# Fitting a minibinder to a BrnT family toxin

A proline stands on a loop of this BrnT family toxin, a bacterial protein, offering a rigid, nonpolar ring for a binder to rest against. A phenylalanine follows it, and acidic side chains lie elsewhere in the site. The binder is a helical protein of 81 residues.

Target sequence: MNPNFEWDEEKAETNLKQHKVSFDEGATVFSDPFSITIPDPDHSTDEERDLDIGTSDKGRILVVSYTERGTNIRIISCRKAEPTERRRYEEGNDQDDTDDRG

Starting design: HLSDDEIRERNRRRLQRMLEDGGGPLARYRAEKGAELPMELIMLVVRLKRLMARDKPEDFDEIRELFVKIDELMAKIRAAQ

A model of the two together, with the target as the first chain:
Amino acid sequence: MNPNFEWDEEKAETNLKQHKVSFDEGATVFSDPFSITIPDPDHSTDEERDLDIGTSDKGRILVVSYTERGTNIRIISCRKAEPTERRRYEEGNDQDDTDDRG
Amino acid sequence: HLSDDEIRERNRRRLQRMLEDGGGPLARYRAEKGAELPMELIMLVVRLKRLMARDKPEDFDEIRELFVKIDELMAKIRAAQ
């Protein structure tokens, strides 16, 4: 277990069954300096949740839902990125029509 | 003096330039699977990205300080290699 990560073990087991991604793998996304962070508007008022999209140590692009607890990162859920999320990660958060110089 | 939008754009371009810098520790991580970054650097970058995603002008001073800390840490890492 990495010293700066925490999670609910029952949620980790449920997440593994549902999404086929362990929280241990999800934690490795935070070692990707090129990951992007997106606010989670539905949950930001209660727990200040955010989403990170990045590459795991197994080479998969994951979306990790988390919050900060002091100096620790609490992992809430983890799943594979969908095609749109993968594209956002590959483009480095540039949302405007990058092909249109107009 | 810069508007809030001009500061946001400068911060965004500064982050992008930092991540794309081919001579730094981040470029090594990107080029070689299995390369490790120090946890201190990771946590600074996570904090920086979170503040930029929140996009609040009240965080601009902390964002500037994080860029300085990250630059200094990256320079120390390069000097040790």
């Amino acid at each position: 277990m990495n010293p700066n990560f925490e999670w609910d073990e029952e949620k980790a087991e449920t997440n593994l069954k549902q999404h086929k991604v362990s929280f241990d793998e999800g934690a490795t996304v935070f070692s990707d300096p090129f990951s992007i962070t997106i606010p989670d508007p539905d949950h930001s008022t209660d727990e200040e949740r955010d989403l990170d999209i990045g590459t795991s140590d197994k080479g998969r692009i994951l979306v990790v839902s988390y919050t900060e607890r002091g100096t620790n990162i609490r992992i809430i859920s983890c799943r594979k990125a969908e095609p749109t999320e993968r594209r956002r990660y590959e483009e480095g958060n540039d949302q405007d029509d990058t092909d249109d110089r107009g | 003096h810069l508007s809030d939008d001009e500061i946001r754009e400068r911060n965004r371009r500064r982050l992008q330039r930092m991540l794309e810098d081919g001579g730094g520790p981040l470029a090594r991580y990107r080029a070689e699977k299995g390369a490790e970054l120090p946890m201190e650097l990771i946590m600074l970058v996570v904090r920086l990205k979170r503040l930029m995603a929140r996009d609040k002008p009240e965080d601009f001073d902390e964002i500037r300080e994080l860029f300085v800390k990250i630059d200094e840490l990256m320079a120390k890492i390069r000097a040790a290699q």

All structures and changes in binding described here come from prediction, not measurement.

At the start, the binder's first helix covers that loop at the target's Pro33 and Phe34. Its second helix runs past the target's Phe30 and Ser35 and reaches the acidic Asp50 and Glu68. Each variant is built on, and compared with, the best design so far, called the working design.

## Ile42 to Tyr

Q: I would appreciate your view: does Ile42 to Tyr make the binder stick better?

A: No, predicted binding is far worse. Ile42, in the second helix, rests against the target's Ser31, while the variant cannot be placed reliably. The larger aromatic ring may not fit so close to the target. The starting design stays.

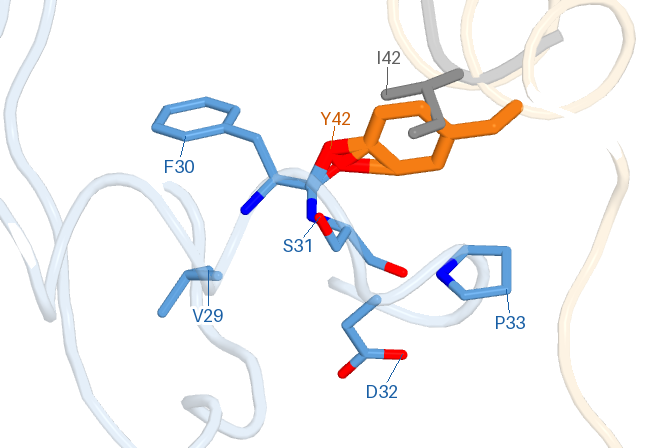
Ile42 to Tyr near target Phe30, Ser31 and Pro33, with the old side chain gray, the new one orange and target residues blue. Each close-up shows one of several predicted models, with close polar atoms joined by dashes; a bond that most other predictions lack is treated as absent in the text.

## Glu36 to Gly and Val45 to Leu

Q: Is the variant with Glu36 to Gly and Val45 to Leu stronger or weaker than the working design?

A: Stronger, by prediction, and it becomes the working design. Loop position 36 makes no lasting contact, and second-helix position 45 only grazes the target's Pro33, before and after. Elsewhere, binder Val46 gains packing against target Tyr66 and Glu68, and binder Arg54 against target Pro39. The helix may sit better, though neither substitution can be credited alone.

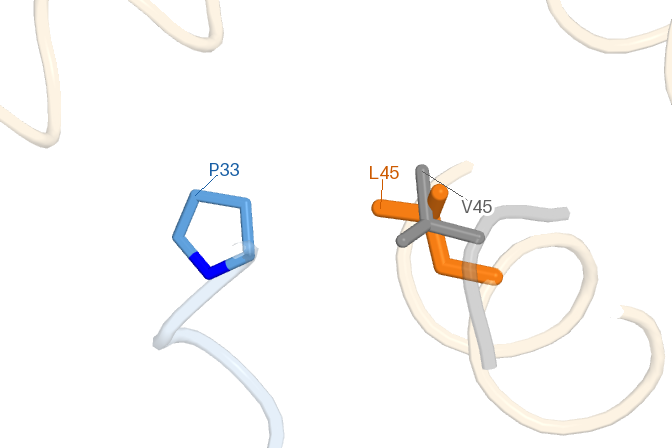
Val45 to Leu beside target Pro33.

## Arg47 to Glu

Q: True or false: Arg47 to Glu strengthens binding.

A: False; modelled binding is much weaker. Arg47, in the second helix, forms a salt bridge with the target's Glu68. Glutamate would put like charges together, which probably explains why no dependable pose emerges. Arg47 stays.

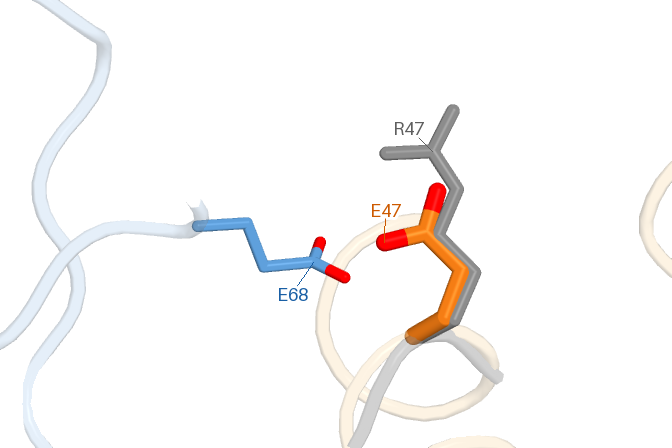
Arg47 to Glu beside target Glu68, with the variant laid onto the earlier pose.

## Tyr29 to Phe and Leu45 to Val

Q: Do Tyr29 to Phe and Leu45 to Val help the binder hold the target?

A: No, they worsen predicted binding and are dropped. In the working design, first-helix Tyr29 has no persistent target contact, and phenylalanine makes none either. Shortening residue 45 removes its light touch on target Pro33, while binder Val46 loses target Phe30 and Glu68. Leucine may help seat its neighbour, but the substitutions are not separated.

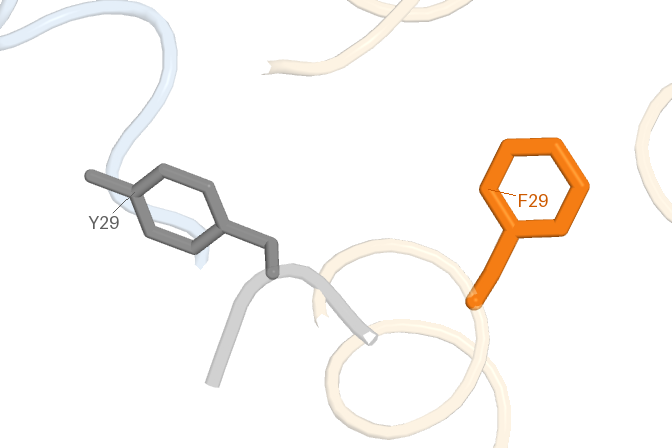
Tyr29 to Phe, with the old binder laid onto the new pose and no target residue near enough to draw.

## Tyr29 to His and Val46 to Tyr

Q: Which better describes the Tyr29 to His, Val46 to Tyr variant: stronger or weaker?

A: Far weaker in the prediction, so it is set aside. Tyr29 has no regular contact to lose, whereas Val46 nestles against the target's Phe30, Tyr66 and Glu68. Crowding by tyrosine there seems the likelier cause, though the variant has no trustworthy pose to confirm it.

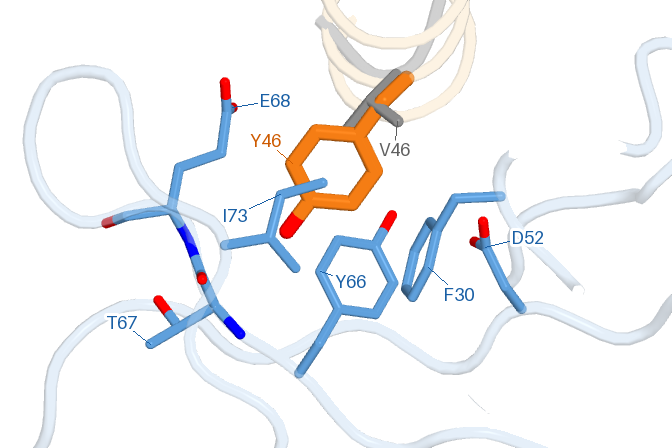
Val46 to Tyr among target Phe30, Tyr66, Glu68 and Ile73, with the variant laid onto the earlier pose.

## Gln16 to Leu and Lys49 to Asn

Q: True or false: Gln16 to Leu with Lys49 to Asn improves binding.

A: False; computed binding falls sharply, and neither is kept. First-helix Gln16 only brushes target Gln95. Second-helix Lys49 hydrogen-bonds to the backbone of target Pro33 and Ser35, and to the Ser35 side chain. The variant's placement is uncertain, but asparagine is plausibly too short to make those bonds.

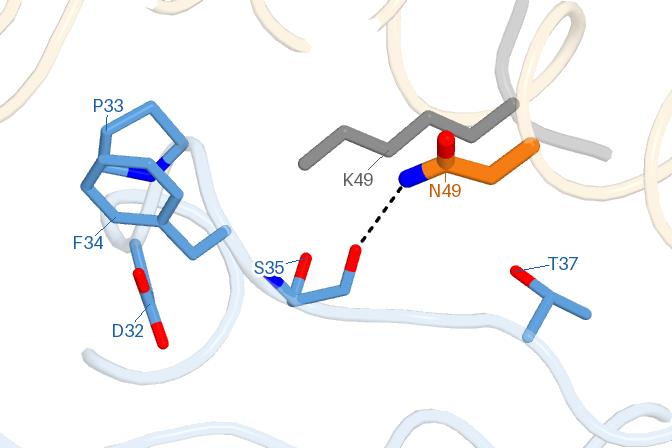
Lys49 to Asn near target Pro33, Phe34 and Ser35.

## Arg30 to Val

Q: In your view, does Arg30 to Val make the binder stick better?

A: No, predicted binding stays roughly where it was. Arg30, in the first helix, lies against the target's Phe34, while the shorter valine just skims target Pro33. That arginine contact appears dispensable, but the working design is unchanged.

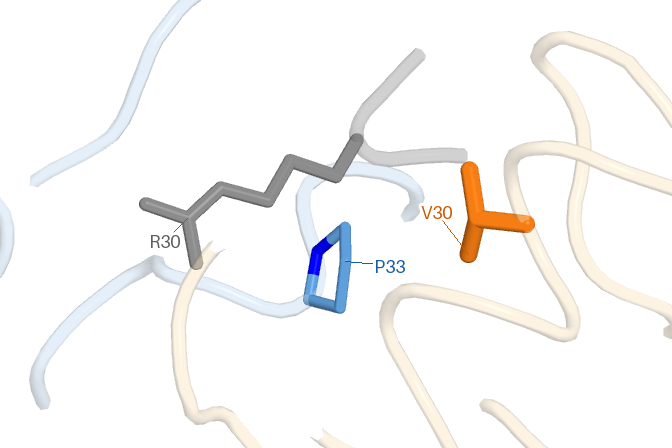
Arg30 to Val near target Pro33, with the old binder laid onto the new pose.

## Leu37 to Pro and Leu45 to Val

Q: Do Leu37 to Pro and Leu45 to Val give a stronger binder or a weaker one?

A: A weaker one, as modelled, and it is not kept. Loop residue Leu37 packs against target Ser31, which proline hardly reaches, and Val45 again falls short of target Pro33. Binder Ala27 gains that proline, but binder Leu19 and Arg30 lose target Phe34, and Val46 loses target Glu68. A stiffer loop, the smaller residue 45, or both could be responsible.

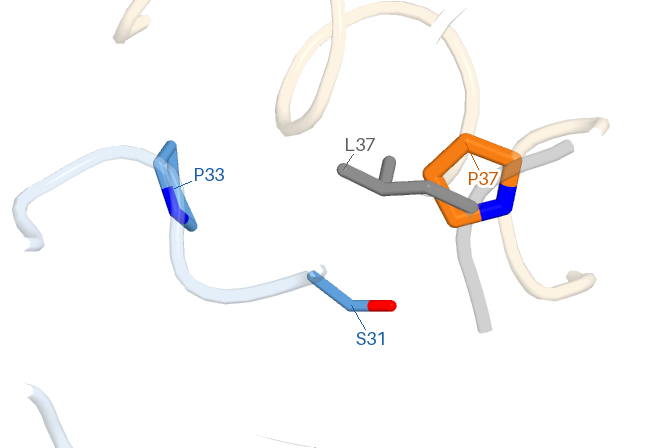
Leu37 to Pro near target Ser31 and Pro33.

## Gln16 to Arg and Tyr29 to Asn

Q: True or false: Gln16 to Arg with Tyr29 to Asn strengthens binding.

A: True, predicted binding improves, and this becomes the working design. Arg16 trades a glancing contact with target Gln95 for a salt bridge with Asp100 in the target's acidic tail. Asn29 lightly meets target Ser31 and Pro33. Binder Leu37 loses target Ser31, and Val46 loses target Tyr66 and Glu68. The new charge pair may outweigh these losses, though its effect is not isolated.

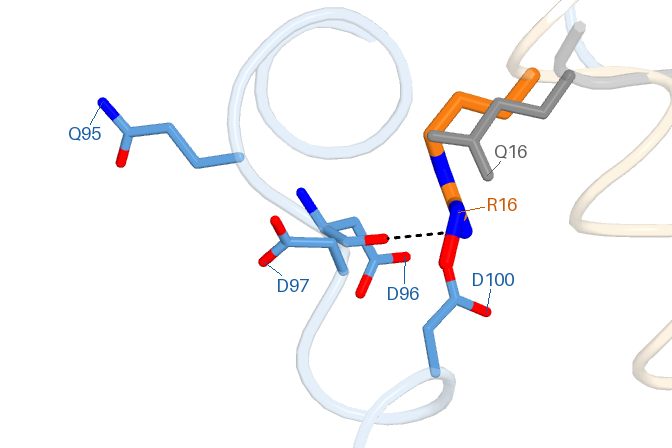
Gln16 to Arg near target Gln95, Asp96, Asp97 and Asp100.

## Lys49 to Tyr

Q: Would Lys49 to Tyr give the binder a better grip?

A: No, it is expected to bind far worse. Lysine's hydrogen bonds to target Pro33 and Ser35 give way to no convincing pose at all. With both tyrosine and asparagine faring badly, the loop seems to need a long, slender, charged donor. Lys49 stays.

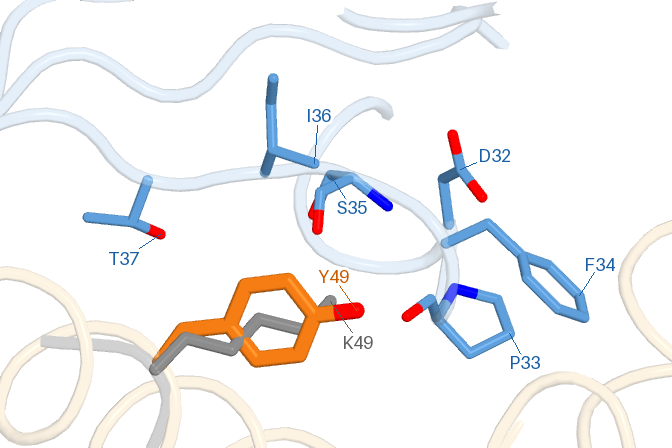
Lys49 to Tyr near target Pro33, Ser35 and Thr37, with the variant laid onto the earlier pose.

## Arg50 to Lys

Q: Is the Arg50 to Lys variant stronger or weaker than the working design?

A: Weaker, by prediction, so Arg50 stays. This second-helix arginine forms salt bridges with target Asp50 and Glu68, packs against target Tyr66 and hydrogen-bonds to the backbone of target Glu48. Lysine pairs with Glu48 and Asp50 but gives up Tyr66 and Glu68. The binder shifts, and its Arg47 also loses its bridge to Glu68. Positive charge alone seems not to replace arginine's broad, flat end.

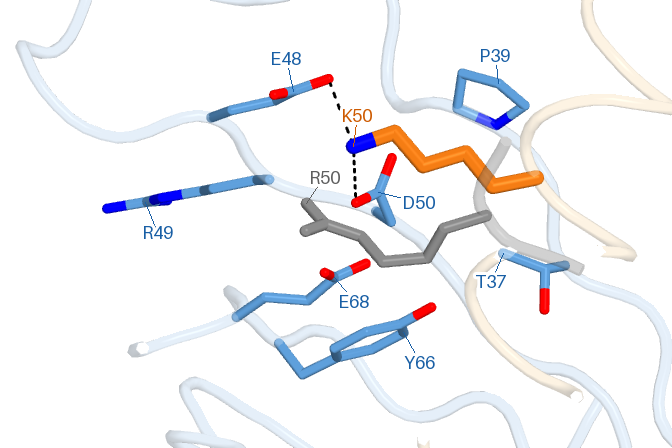
Arg50 to Lys among target Glu48, Asp50, Tyr66 and Glu68.

## Gly23 to Ala

Q: True or false: Gly23 to Ala strengthens binding.

A: True, modelled binding improves greatly, and the variant becomes the working design. First-helix Gly23 has no stable contact, and alanine only grazes target Pro33, but the binder repositions. Its Ala27 now covers Pro33 in place of Leu26 and Leu37, and its Arg30 leaves target Phe34. Leu37 packs against target Ser31 and hydrogen-bonds to it through its own backbone. Alanine favors helices more than glycine does, so it may steady this arrangement.

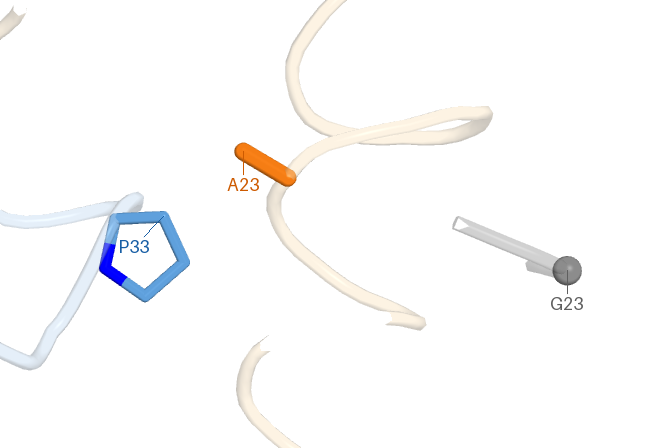
Gly23 to Ala near target Pro33, with the old binder laid onto the new pose.

## Val46 to Leu

Q: What do you think: does Val46 to Leu make the binder stick better?

A: No, computed binding is about the same, and Val46 stays. Valine now contacts target Phe30, Tyr66 and Glu68, and leucine keeps the aromatic partners. Binder Lys49 gains packing on target Ser35, while binder Arg50, Ala53 and Arg54 lose contacts with target Glu68, Pro39 and Asp50, respectively. A slightly larger branched side chain appears tolerated.

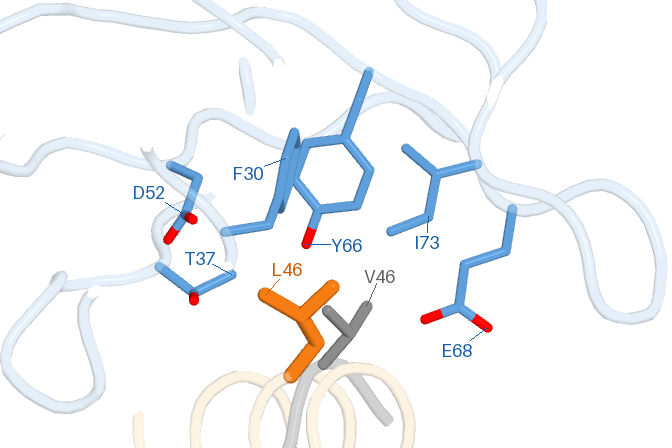
Val46 to Leu among target Phe30, Tyr66 and Glu68.

## Val46 to Met

Q: Which better describes Val46 to Met: a stronger binder or a weaker one?

A: A much weaker one in the prediction, and it is dropped. Methionine keeps target Phe30 and Tyr66 and exchanges Glu68 for Ile73. Binder Ala53 and Arg54 lose target Pro39 and Asp50, but they do so with leucine too, so the contacts leave the large drop unexplained. A longer, more flexible chain may fit poorly.

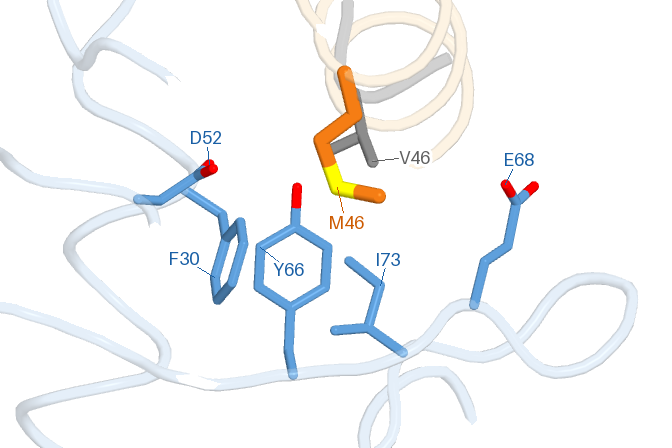
Val46 to Met among target Phe30, Tyr66, Glu68 and Ile73.

## Gly22 to Ile and Lys76 to Arg

Q: True or false: Gly22 to Ile with Lys76 to Arg improves binding.

A: False; predicted binding weakens, and neither is kept. Third-helix position 76 stays clear of the target. First-helix Ile22 reaches target Pro33, which glycine does not, and binder Ala23, Ile42 and Val46 gain packing. However, binder Ala27 leaves Pro33 and Leu37 loses its hydrogen bond to target Ser31. The added bulk may disturb the fit around the loop.

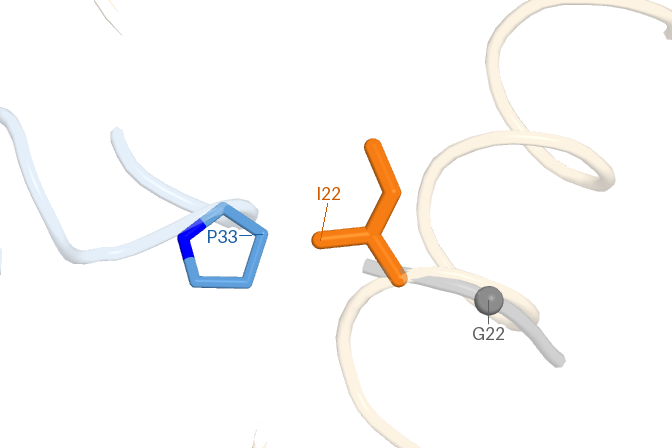
Gly22 to Ile beside target Pro33.

## Glu20 to Lys and Gly22 to Ile

Q: Do Glu20 to Lys and Gly22 to Ile help the binder stick?

A: No, modelled binding is worse, and the working design stands. First-helix position 20 loses its faint contact with target Phe34. Ile22 again takes up target Pro33, and despite new packing elsewhere, the same Ala27 contact and Leu37 hydrogen bond disappear. The repetition suggests that isoleucine is the cause.

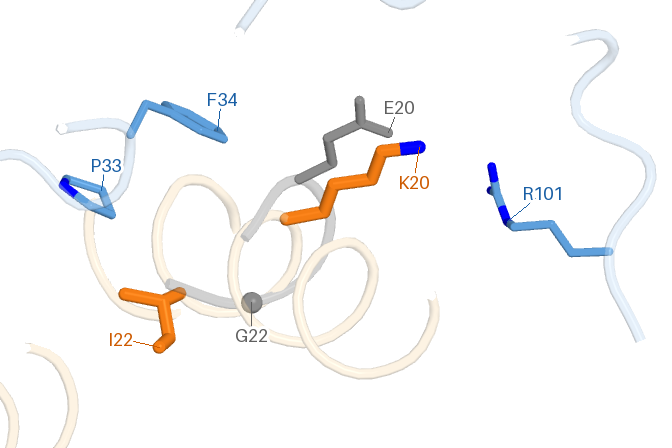
Glu20 to Lys and Gly22 to Ile near target Pro33, Phe34 and Arg101.

## Glu20 to Lys

Q: Is Glu20 to Lys alone stronger or weaker than the working design?

A: Neither; it is predicted to bind equivalently and is not adopted. Both side chains merely brush target Phe34, so charge seems unimportant here. This points further to Ile22 as the cost in the previous variant.

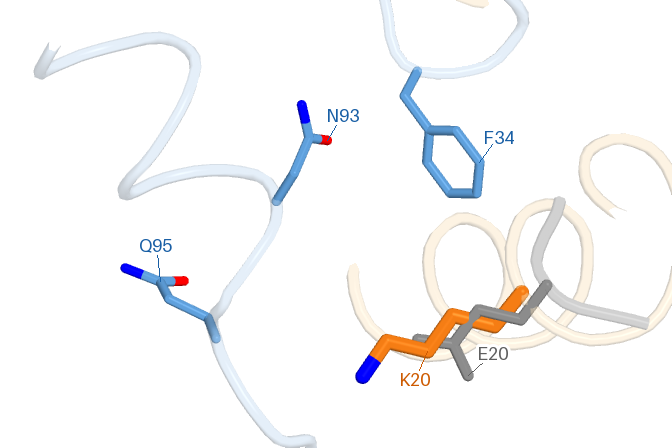
Glu20 to Lys near target Phe34, Asn93 and Gln95.

## Arg47 to Lys and Arg50 to His

Q: True or false: Arg47 to Lys with Arg50 to His strengthens binding.

A: False; expected binding is essentially unchanged, and both arginines stay. Arg47 now only skims target Glu68, as does lysine. His50 gives up arginine's salt bridges but hydrogen-bonds to target Glu48 and Asp50 and packs against Glu48, while binder Val46 loses target Glu68. Histidine's flat, polar ring may compensate, although it is tested only in this pair.

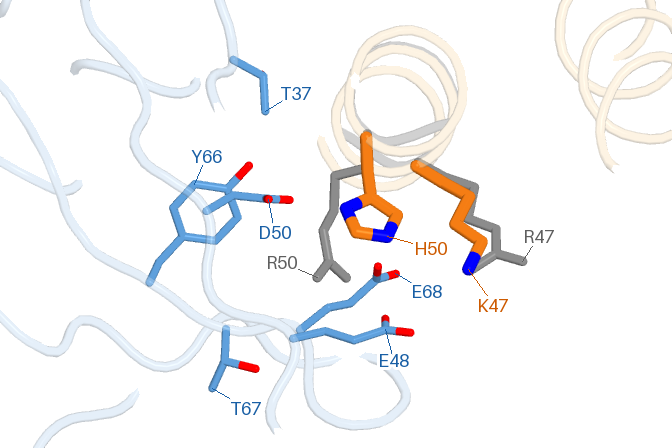
Arg47 to Lys and Arg50 to His near target Glu48, Asp50, Tyr66 and Glu68.

## The final design

The best design overall carries Gln16 to Arg, Gly23 to Ala, Tyr29 to Asn, Glu36 to Gly and Val45 to Leu. It is predicted to bind far better than the start, with a confidently modelled interface.

Final sequence: HLSDDEIRERNRRRLRRMLEDGAGPLARNRAEKGAGLPMELIMLLVRLKRLMARDKPEDFDEIRELFVKIDELMAKIRAAQ

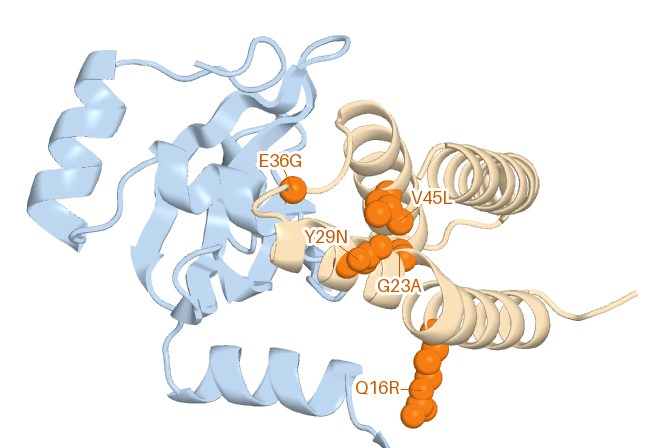
The final complex, with the target pale blue, the binder pale orange and side chains that differ from the start as orange spheres.

## What this target wants

The predictions favor a close fit around the target's Ser31, Pro33 and Phe34, supplied by binder Leu19, Ala27 and Leu37, with alanine at 23 and no bulky residue at 22. Along the second helix, they favor Ile42 against target Phe30, valine or leucine at 46 against target Phe30 and Tyr66, and probably leucine at 45. Lys49 supplies the hydrogen bonds to target Pro33 and Ser35.

For the acidic patch at target Glu48, Asp50 and Glu68, the models favor arginine at binder position 50, supported by Arg54 and a basic residue at 47. Histidine at 50 is tolerated alongside Lys47. Binder Arg16 reaches the acidic tail, pairing with target Asp96 in the final model.

The predictions argue against tyrosine at binder positions 42, 46 or 49, methionine at 46, a short side chain at 49, lysine at 50 and a negative charge at 47.